Reshaping a nanobody against a Ferrovibrio antitoxin domain

A tyrosine sits where a helix gives way to the tail of the target, the antitoxin Xre/MbcA/ParS toxin-binding domain-containing protein from Ferrovibrio sp. The site around it combines hydrophobic helical side chains with stretches of loop. All structures and binding effects described here were computed, and none was measured.

Target sequence: MEFLQETVDILGGRTVFHRRFDTPRQFDQAVRQGLPATSIASLQLGYGIRPQSILPDSTWKRRQKAGRLSPDESDKAVRIGHVLALARHVLGDDAMVRSFLNHPHPELAGDQPVNAILSEIGAREVEAILWRIFYGLPA

Starting nanobody, 117 residues: EVQLVESGGGLVQTGGSLRLSCTASGSLSRFFGMGWYRQVPGTQYELVAGIHISGSTKYEDSVKGRFTISRDNAKNTLYLQMNSLKPEDTGMYYCAGSNKENFEKSWGQGTQVTVSS

Predicted structure:
């Protein structure tokens, strides 16, 4: 998985996970067990992505109390984190990433990237936009 | 709105060289990345070479070792040095840059490169 370490760092790094992940397989195993709920809090603190955009508010309250996300919620958090890791690589710093996330984009039919990355198809579209920004790679 | 203007195209024999220039109406620092694209008649356009603001470069496989992308920030100009040209390199060459302001591309109008046998 490209940008493994950057993805882990965006989701909170050692503060959240209390370990290092040396391979994508090790991280996938953690995802299947459920990531710490604080990984979603890291997305909010870093990039303003509200937990309620990722899962229903009542579910979020339960996950905070339990301390862990479901595997499906963890997969979604990782997908978002990976797109953000790519955005940091392409755009250079977190201020530009936050600006990009909130800027309506014609290739998203005027939607903002921060909303588009919440679905699998939208995340793929945002990744394609980022690669076009970087080098103009074919879609 | 930044304007990009290409120059340096023309007719050249196989094995020859050309240097394309792309002059921006403002600072190149306003782009995340810039690149050269070409369109060969009857085909889709393709990335020829790209350069990110970090200095990272990428080349299409068929041009590696023959083409070199560079930029001169003081002159607001992107270059493509094309050596060992082949008839397959014939096409319309475009300069593009991805704007920091709106995350969209600015495109030039293109310059024709024709490589004769």
């Amino acid at each position: 998985m490209e940008f493994l370490q950057e993805t882990v760092d965006i989701l909170g790094g050692r503060t959240v996970f209390h370990r290092r992940f040396d391979t994508p397989r090790q991280f996938d195993q953690a995802v299947r067990q459920g990531l710490p709920a604080t990984s979603i809090a890291s997305l909010q603190l870093g990039y303003g992505i509200r937990p309620q955009s990722i899962l229903p508010d009542s579910t979020w309250k339960r996950r905070q109390k339990a301390g862990r996300l479901s595997p499906d919620e963890s997969d979604k958090a990782v997908r978002i984190g990976h797109v953000l890791a790519l955005a940091r690589h392409v755009l250079g710093d977190d201020a530009m990433v936050r600006s990009f996330l909130n800027h309506p984009h014609p290739e998203l039919a005027g939607d903002q990237p921060v909303n588009a990355i919440l679905s699998e198809i939208g995340a793929r579209e945002v990744e394609a936009i980022l690669w076009r920004i970087f080098y103009g790679l074919p879609a | 709105e930044v304007q990009l203007v290409e120059s340096g195209g023309g007719l050249v024999q196989t094995g020859g060289s050309l240097r394309l220039s792309c002059t921006a109406s403002g600072s190149l620092s306003r782009f995340f990345g810039m690149g050269w694209y070409r369109q060969v008649p009857g085909t889709q356009y393709e990335l020829v070479a790209g350069i990110h603001i970090s200095g990272s470069t990428k080349y299409e496989d068929s041009v590696k070792g023959r083409f070199t992308i560079s930029r001169d920030n003081a002159k607001n100009t992107l270059y493509l040095q094309m050596n060992s040209l082949k008839p397959e390199d014939t096409g319309m060459y475009y300069c593009a840059g991805s704007n920091k302001e709106n995350f969209e591309k600015s495109w030039g109008q293109g310059t024709q490169v024709t490589v004769s046998s």

Numbering runs sequentially along each chain, with no antibody scheme. In each round, a script made a few swaps in the best design so far, called the reference. Because swaps came together, each outcome belongs to the whole set.

Round 1 made S98→W/F103→E in the binder's CDR3, and predicted binding went far down against the starting reference. S98 had hydrogen-bonded to the backbone of target I133, while F103 had nestled among target L91, M96, S99, F100, H103 and I133. The variant could not be placed with confidence. A charge in that largely hydrophobic patch, or a bulky ring replacing a small serine, could each have spoiled the fit.

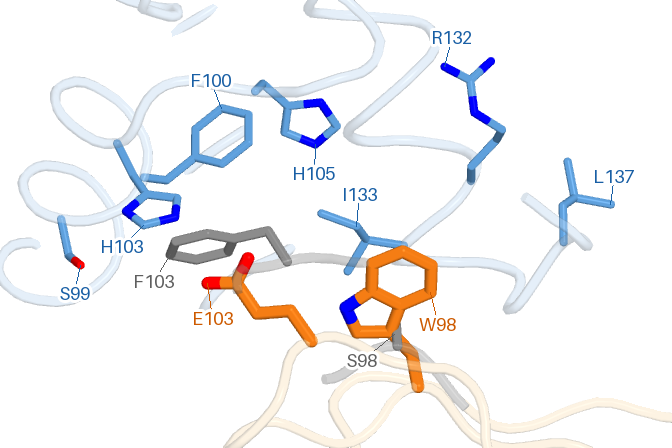
S98→W/F103→E near target F100, H103 and I133, with old side chains gray, new ones orange and target residues blue. Dashes in these pictures mark polar contacts in a single prediction; some don't hold up in repeat predictions, and the text doesn't count them.

In round 2, E104→R/K105→A in CDR3 was predicted to benefit binding. E104 had only grazed target P106, whereas arginine lay against it, and binder F103 gained a backbone hydrogen bond with target H105. Alanine gave up the lysine's contact with target G136 and just brushed L137 and P138. A closer fit along the target's H105 and P106 loop plausibly outweighed that loss. This variant became the reference.

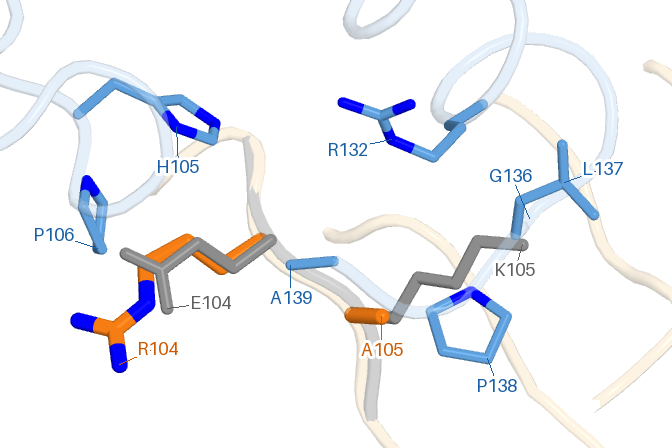
E104→R/K105→A beside target H105, P106, G136 and L137.

Round 3 brought F32→W/I51→N/S56→R, which greatly destabilized the modelled complex. In CDR1, F32 had rested on target L91, M96 and I133. In CDR2, S56 had met target F134, which I51 scarcely reached. No reliable pose emerged, so crowding by the larger tryptophan or arginine is only a possible cause. The swaps were dropped.

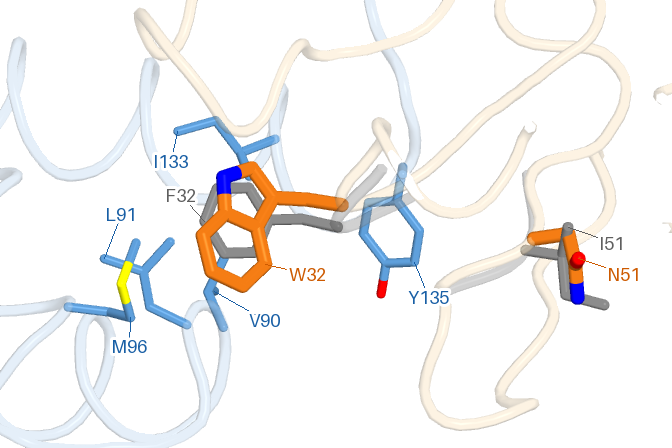
F32→W/I51→N with target L91, M96, I133 and Y135.

Under G33→A/G50→K in round 4, computed affinity moved sharply downward. Alanine in CDR1 stayed at the fringe of the interface, while lysine in CDR2 reached target F134 and Y135, where glycine had hardly made contact. Binder W107 gained target L137, but binder Y37 lost P138 and S56 lost F134. Filling the space left by glycines may have displaced their neighbours, so new contacts need not mean a better fit. The reference stayed.

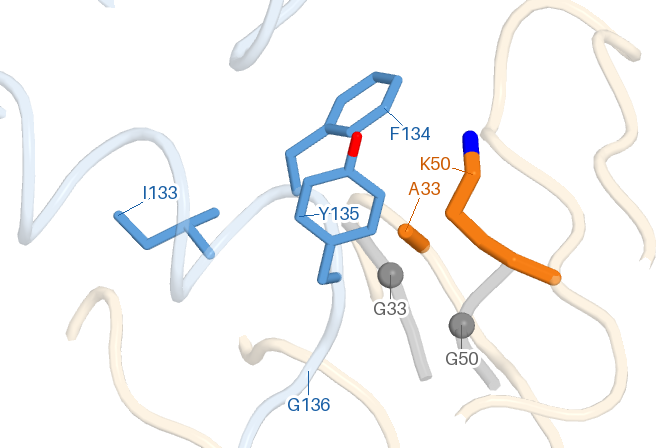
G33→A/G50→K facing target I133, F134, Y135 and G136.

For M34→F/H52→I in round 5, the model expected binding to fall steeply. H52 in CDR2 had hydrogen-bonded to the backbone of target V90 and leaned on F134. Isoleucine kept the F134 contact but had no polar side-chain atom for the bond, a likely cost. In CDR1, position 34 went from faint contact with target Y135 and G136 to nothing steady. Neither swap was kept.

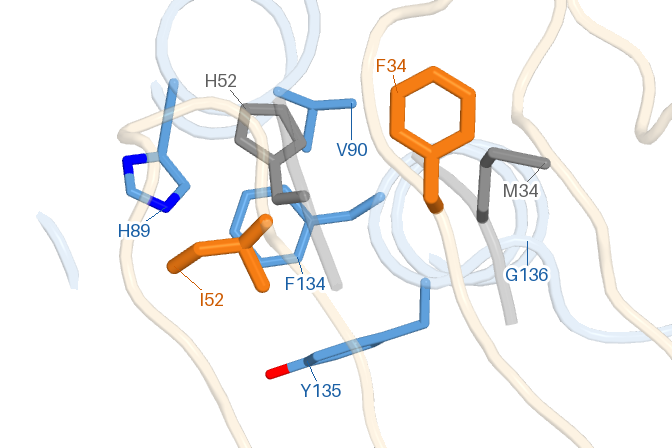
M34→F/H52→I near target V90, F134 and Y135.

Given M34→I/T57→A/S98→K, the round 6 variant was expected to fall far short of the reference, and it had no trustworthy pose. Binder M34 and T57 had been marginal to the interface, but S98 had bonded to the backbone of target I133. A long, charged lysine might not fit where serine approached so closely, though the other swaps could also have disturbed the binder's loops.

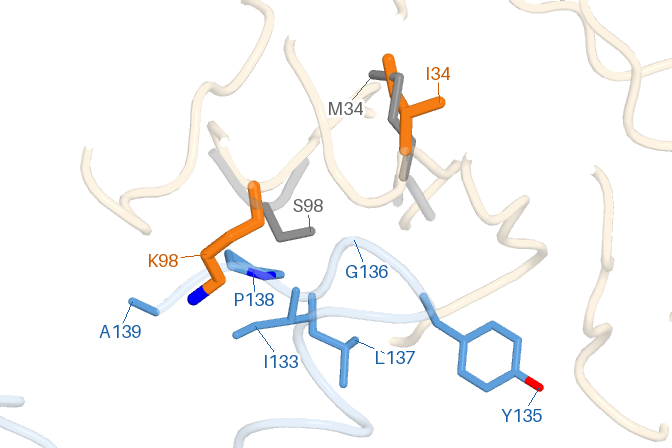
M34→I/S98→K beside target I133, Y135 and G136.

Round 7 put H52→Y/F103→M on the binder, and predicted binding was far below the reference. The complex could not be modelled confidently. These swaps look mild, yet tyrosine cannot put a polar atom where histidine had reached target V90, and flexible methionine lacks the flat ring that had fitted against target L91, F100 and H103. Either difference might have mattered.

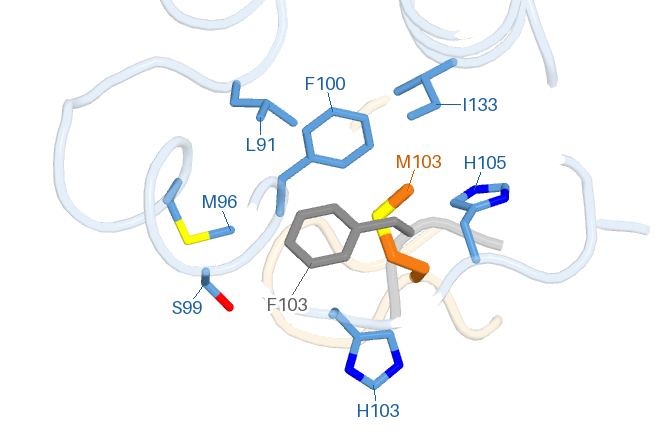
F103→M among target L91, M96, F100 and H103.

In round 8, G35→N/I53→L was computed to be beneficial for binding. Glycine in CDR1 had only skimmed target Y135 and G136, whereas asparagine lay against Y135 and hydrogen-bonded to its backbone. Leucine in CDR2 reached target G92, where isoleucine had held no steady contact. Binder H52 and W107 also gained bonds to the backbone of target H89 and G136, respectively. The added backbone bonding probably outweighed the losses, which included the bond between binder F103 and target H105. Both swaps entered the reference.

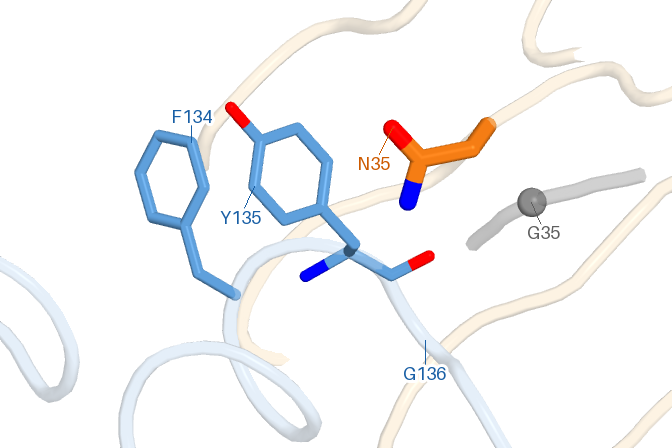
G35→N next to target F134, Y135 and G136.

Round 9 tried N35→H/L53→N/A105→R, which stabilized the predicted complex. The pose shifted, and histidine bonded to the backbone of target F134, Y135 and G136. Backbone groups at a helix end often lack partners, which may explain why a polar ring suited this spot. Framework residue Y37 moved its bond from target Y135 to G136, and N53 gave up the G92 contact. R105 lay against target R132 despite their like charges, something arginines can manage by stacking their flat ends. This design became the reference.

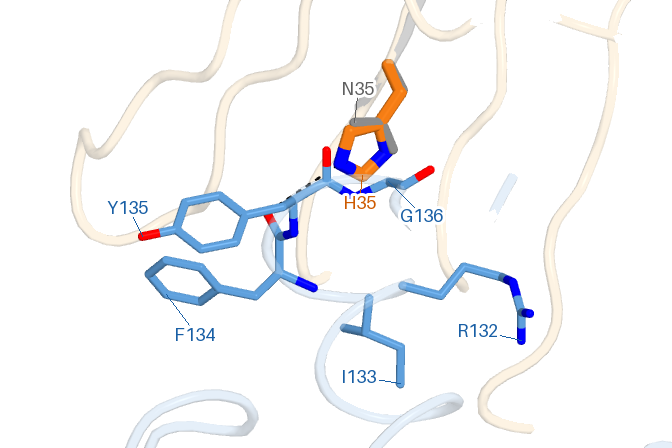
N35→H with target R132 through G136, the old binder laid onto the new pose.

Under H52→I/N102→Y in round 10, predicted affinity moved far downward, and no dependable pose was found. Isoleucine again removed the side chain that bonded to target V90, while tyrosine replaced a compact CDR3 residue resting on target H103. The repeat of H52→I strengthened the suspicion against it without isolating it.

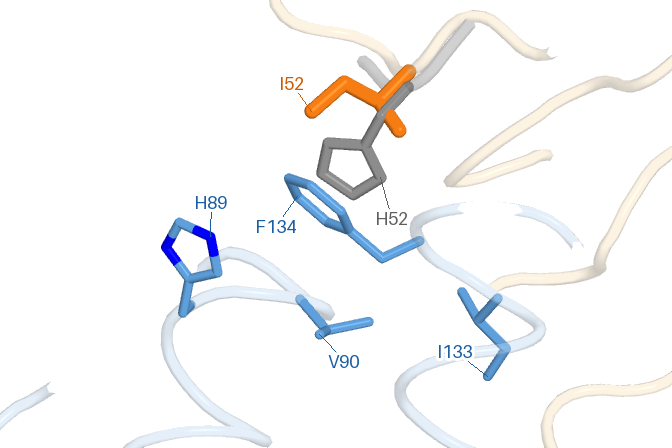
H52→I near target H89, V90 and F134, the variant laid onto the earlier design's pose.

For R104→Y/R105→I in round 11, binding was expected to fall a long way. Tyrosine kept the contact with target P106 but lost H105. Isoleucine still met target R132, now without the like charge, yet binder H35 lost its bond to target Y135, Y37 lost A139 and K100 lost M96. Any relief from repulsion seems to have been outweighed by a looser interface. The arginines stayed.

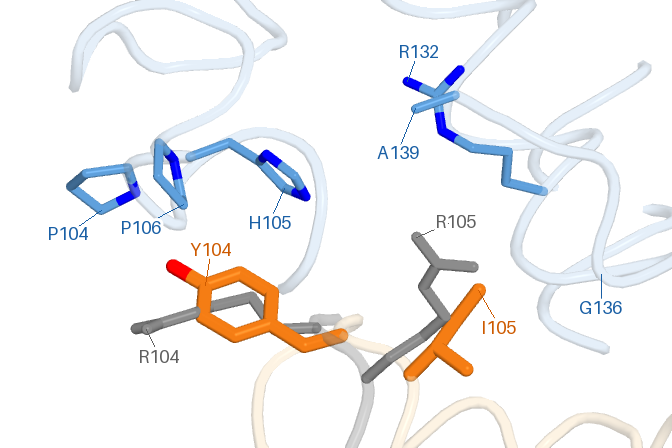
R104→Y/R105→I beside target H105, P106 and R132.

Given K58→R/R105→K in round 12, the variant was expected to bind far less well than the reference, although both swaps preserved charge. In CDR2, arginine added target L137 to the existing Y135 contact. In CDR3, lysine scarcely reached target R132, and binder H35 and Y37 suffered the same losses as in round 11. This suggested that arginine's shape at position 105 helped hold the pose.

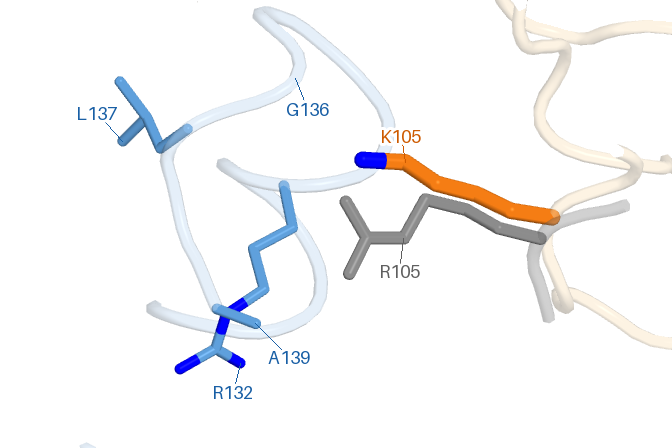
R105→K near target R132, G136, L137 and A139.

Round 13 placed F32→R/F103→L on the binder, with computed binding far down against the reference. Both phenylalanines had rested on the hydrophobic patch around target L91, and without them the binder's placement was uncertain. Burying arginine there would probably be costly, and leucine may have been too small to replace a ring.

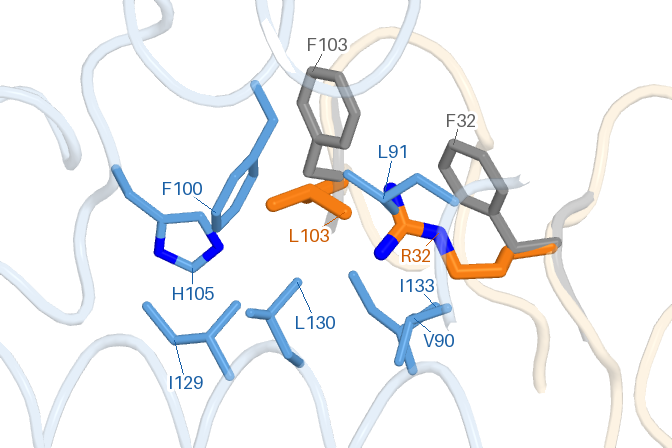
F32→R/F103→L near target L91, F100 and I133, the variant laid onto the earlier design's pose.

In round 14, K100→L/F103→V was predicted to be highly detrimental to binding. K100 in CDR3 had lain against target M96, and F103 had spanned target L91, S99, F100 and H103. No convincing pose remained to inspect, but short, branched valine seemed unlikely to cover that surface, however hydrophobic it was. The reference stood.

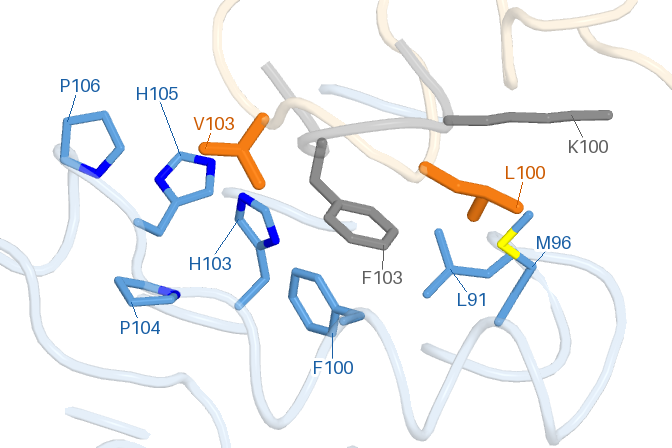
K100→L/F103→V near target L91, M96 and F100, the variant laid onto the earlier design's pose.

Round 15 introduced F32→L/R104→V, which strongly destabilized the modelled complex. Leucine met target L91, M96 and I133 just as phenylalanine had. Valine kept target P106 but lost H105, and binder Y37 lost target A139. These modest contact changes did not fully explain so large a drop, and the variant was set aside.

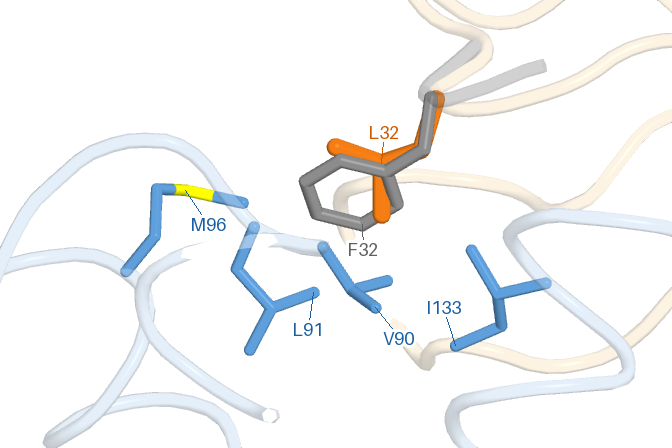
F32→L against target V90, L91, M96 and I133.

Under N102→Q/F103→V in round 16, expected affinity moved steeply downward. Both original residues had touched target H103, and the variant gave no credible arrangement with the target. Glutamine only lengthens asparagine by one carbon, so the missing ring was the likelier cause, as in round 14.

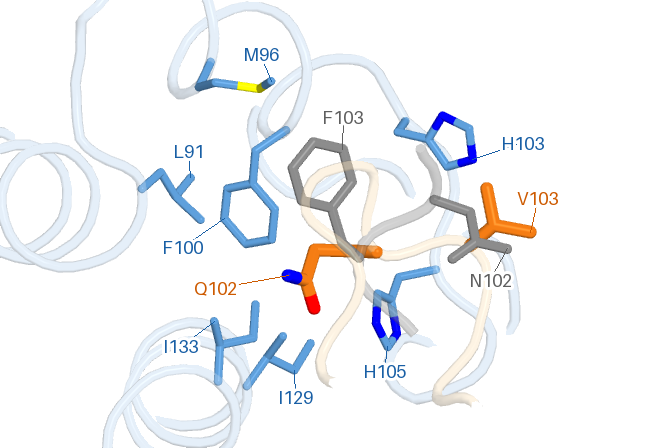
N102→Q/F103→V near target L91, F100 and H103, the variant laid onto the earlier design's pose.

For F32→Y/K100→Y in round 17, the model expected a large fall in binding. Both old side chains had pressed against target M96. Y32 retained only L91 and I133, Y100 merely grazed M96, and binder H35 lost its bond to target Y135. Poorer coverage of the methionine, or a hydroxyl in a hydrophobic setting, may have been responsible. The reference was unchanged.

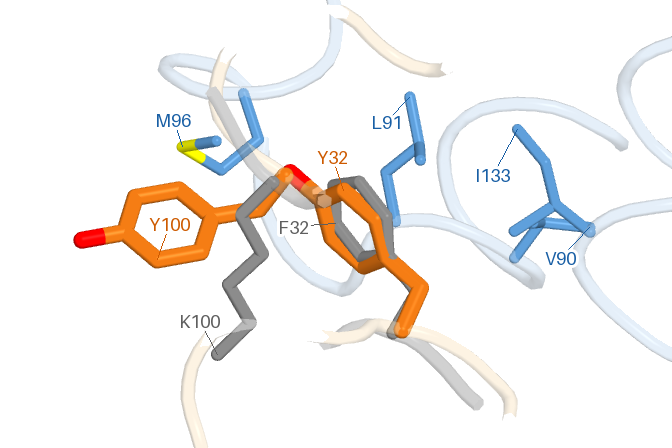
F32→Y/K100→Y beside target L91, M96 and I133.

Given F32→K/H52→F, the round 18 variant was expected to trail the reference badly in binding. It adopted a different pose. Lysine kept target M96 and hydrogen-bonded to S99 but left L91 and I133, while position 52 moved from target V90 and F134 to A95 and M96. The new contacts apparently could not replace the old ones.

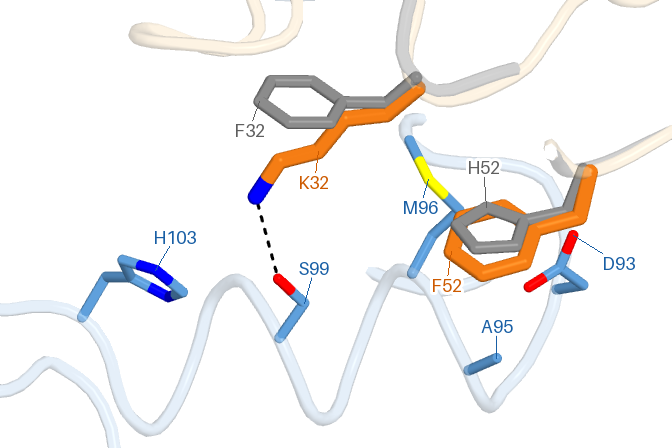
F32→K/H52→F with target A95, M96 and S99, the old binder laid onto the new pose.

The best design overall came from round 9 and carried G35→H/I53→N/E104→R/K105→R relative to the start. It was predicted to bind far better than the starting nanobody, and its interface was modelled with confidence.

Final sequence: EVQLVESGGGLVQTGGSLRLSCTASGSLSRFFGMHWYRQVPGTQYELVAGIHNSGSTKYEDSVKGRFTISRDNAKNTLYLQMNSLKPEDTGMYYCAGSNKENFRRSWGQGTQVTVSS

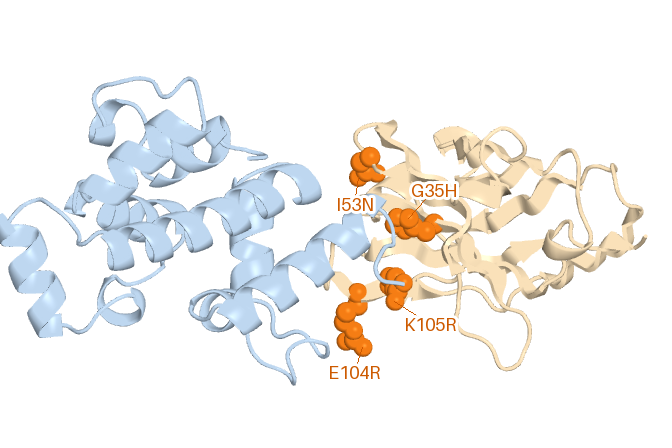
The whole final complex, with the target pale blue, the binder pale orange and side chains that differ from the start as orange spheres.

For this target, the predictions favored a binder that covered the hydrophobic helical patch and hydrogen-bonded to the nearby backbone, although no round isolated a single swap. Phenylalanines at binder positions 32 and 103 covered target L91, M96, F100 and I133. Histidine at 35 and tyrosine at 37 bonded to the backbone around target Y135 and G136, and histidine at 52 bonded to that of V90. A small serine at 98 fitted against target I133, lysine at 100 met M96, and arginines at 104 and 105 lay along target H105, P106 and R132.

The predictions disfavored every set that replaced binder F32, H52 or F103, even with similar side chains, as well as sets that put bulk at 98 or filled the glycines at 33 and 50. They also argued against trading away binder R105 merely because it faced a like charge.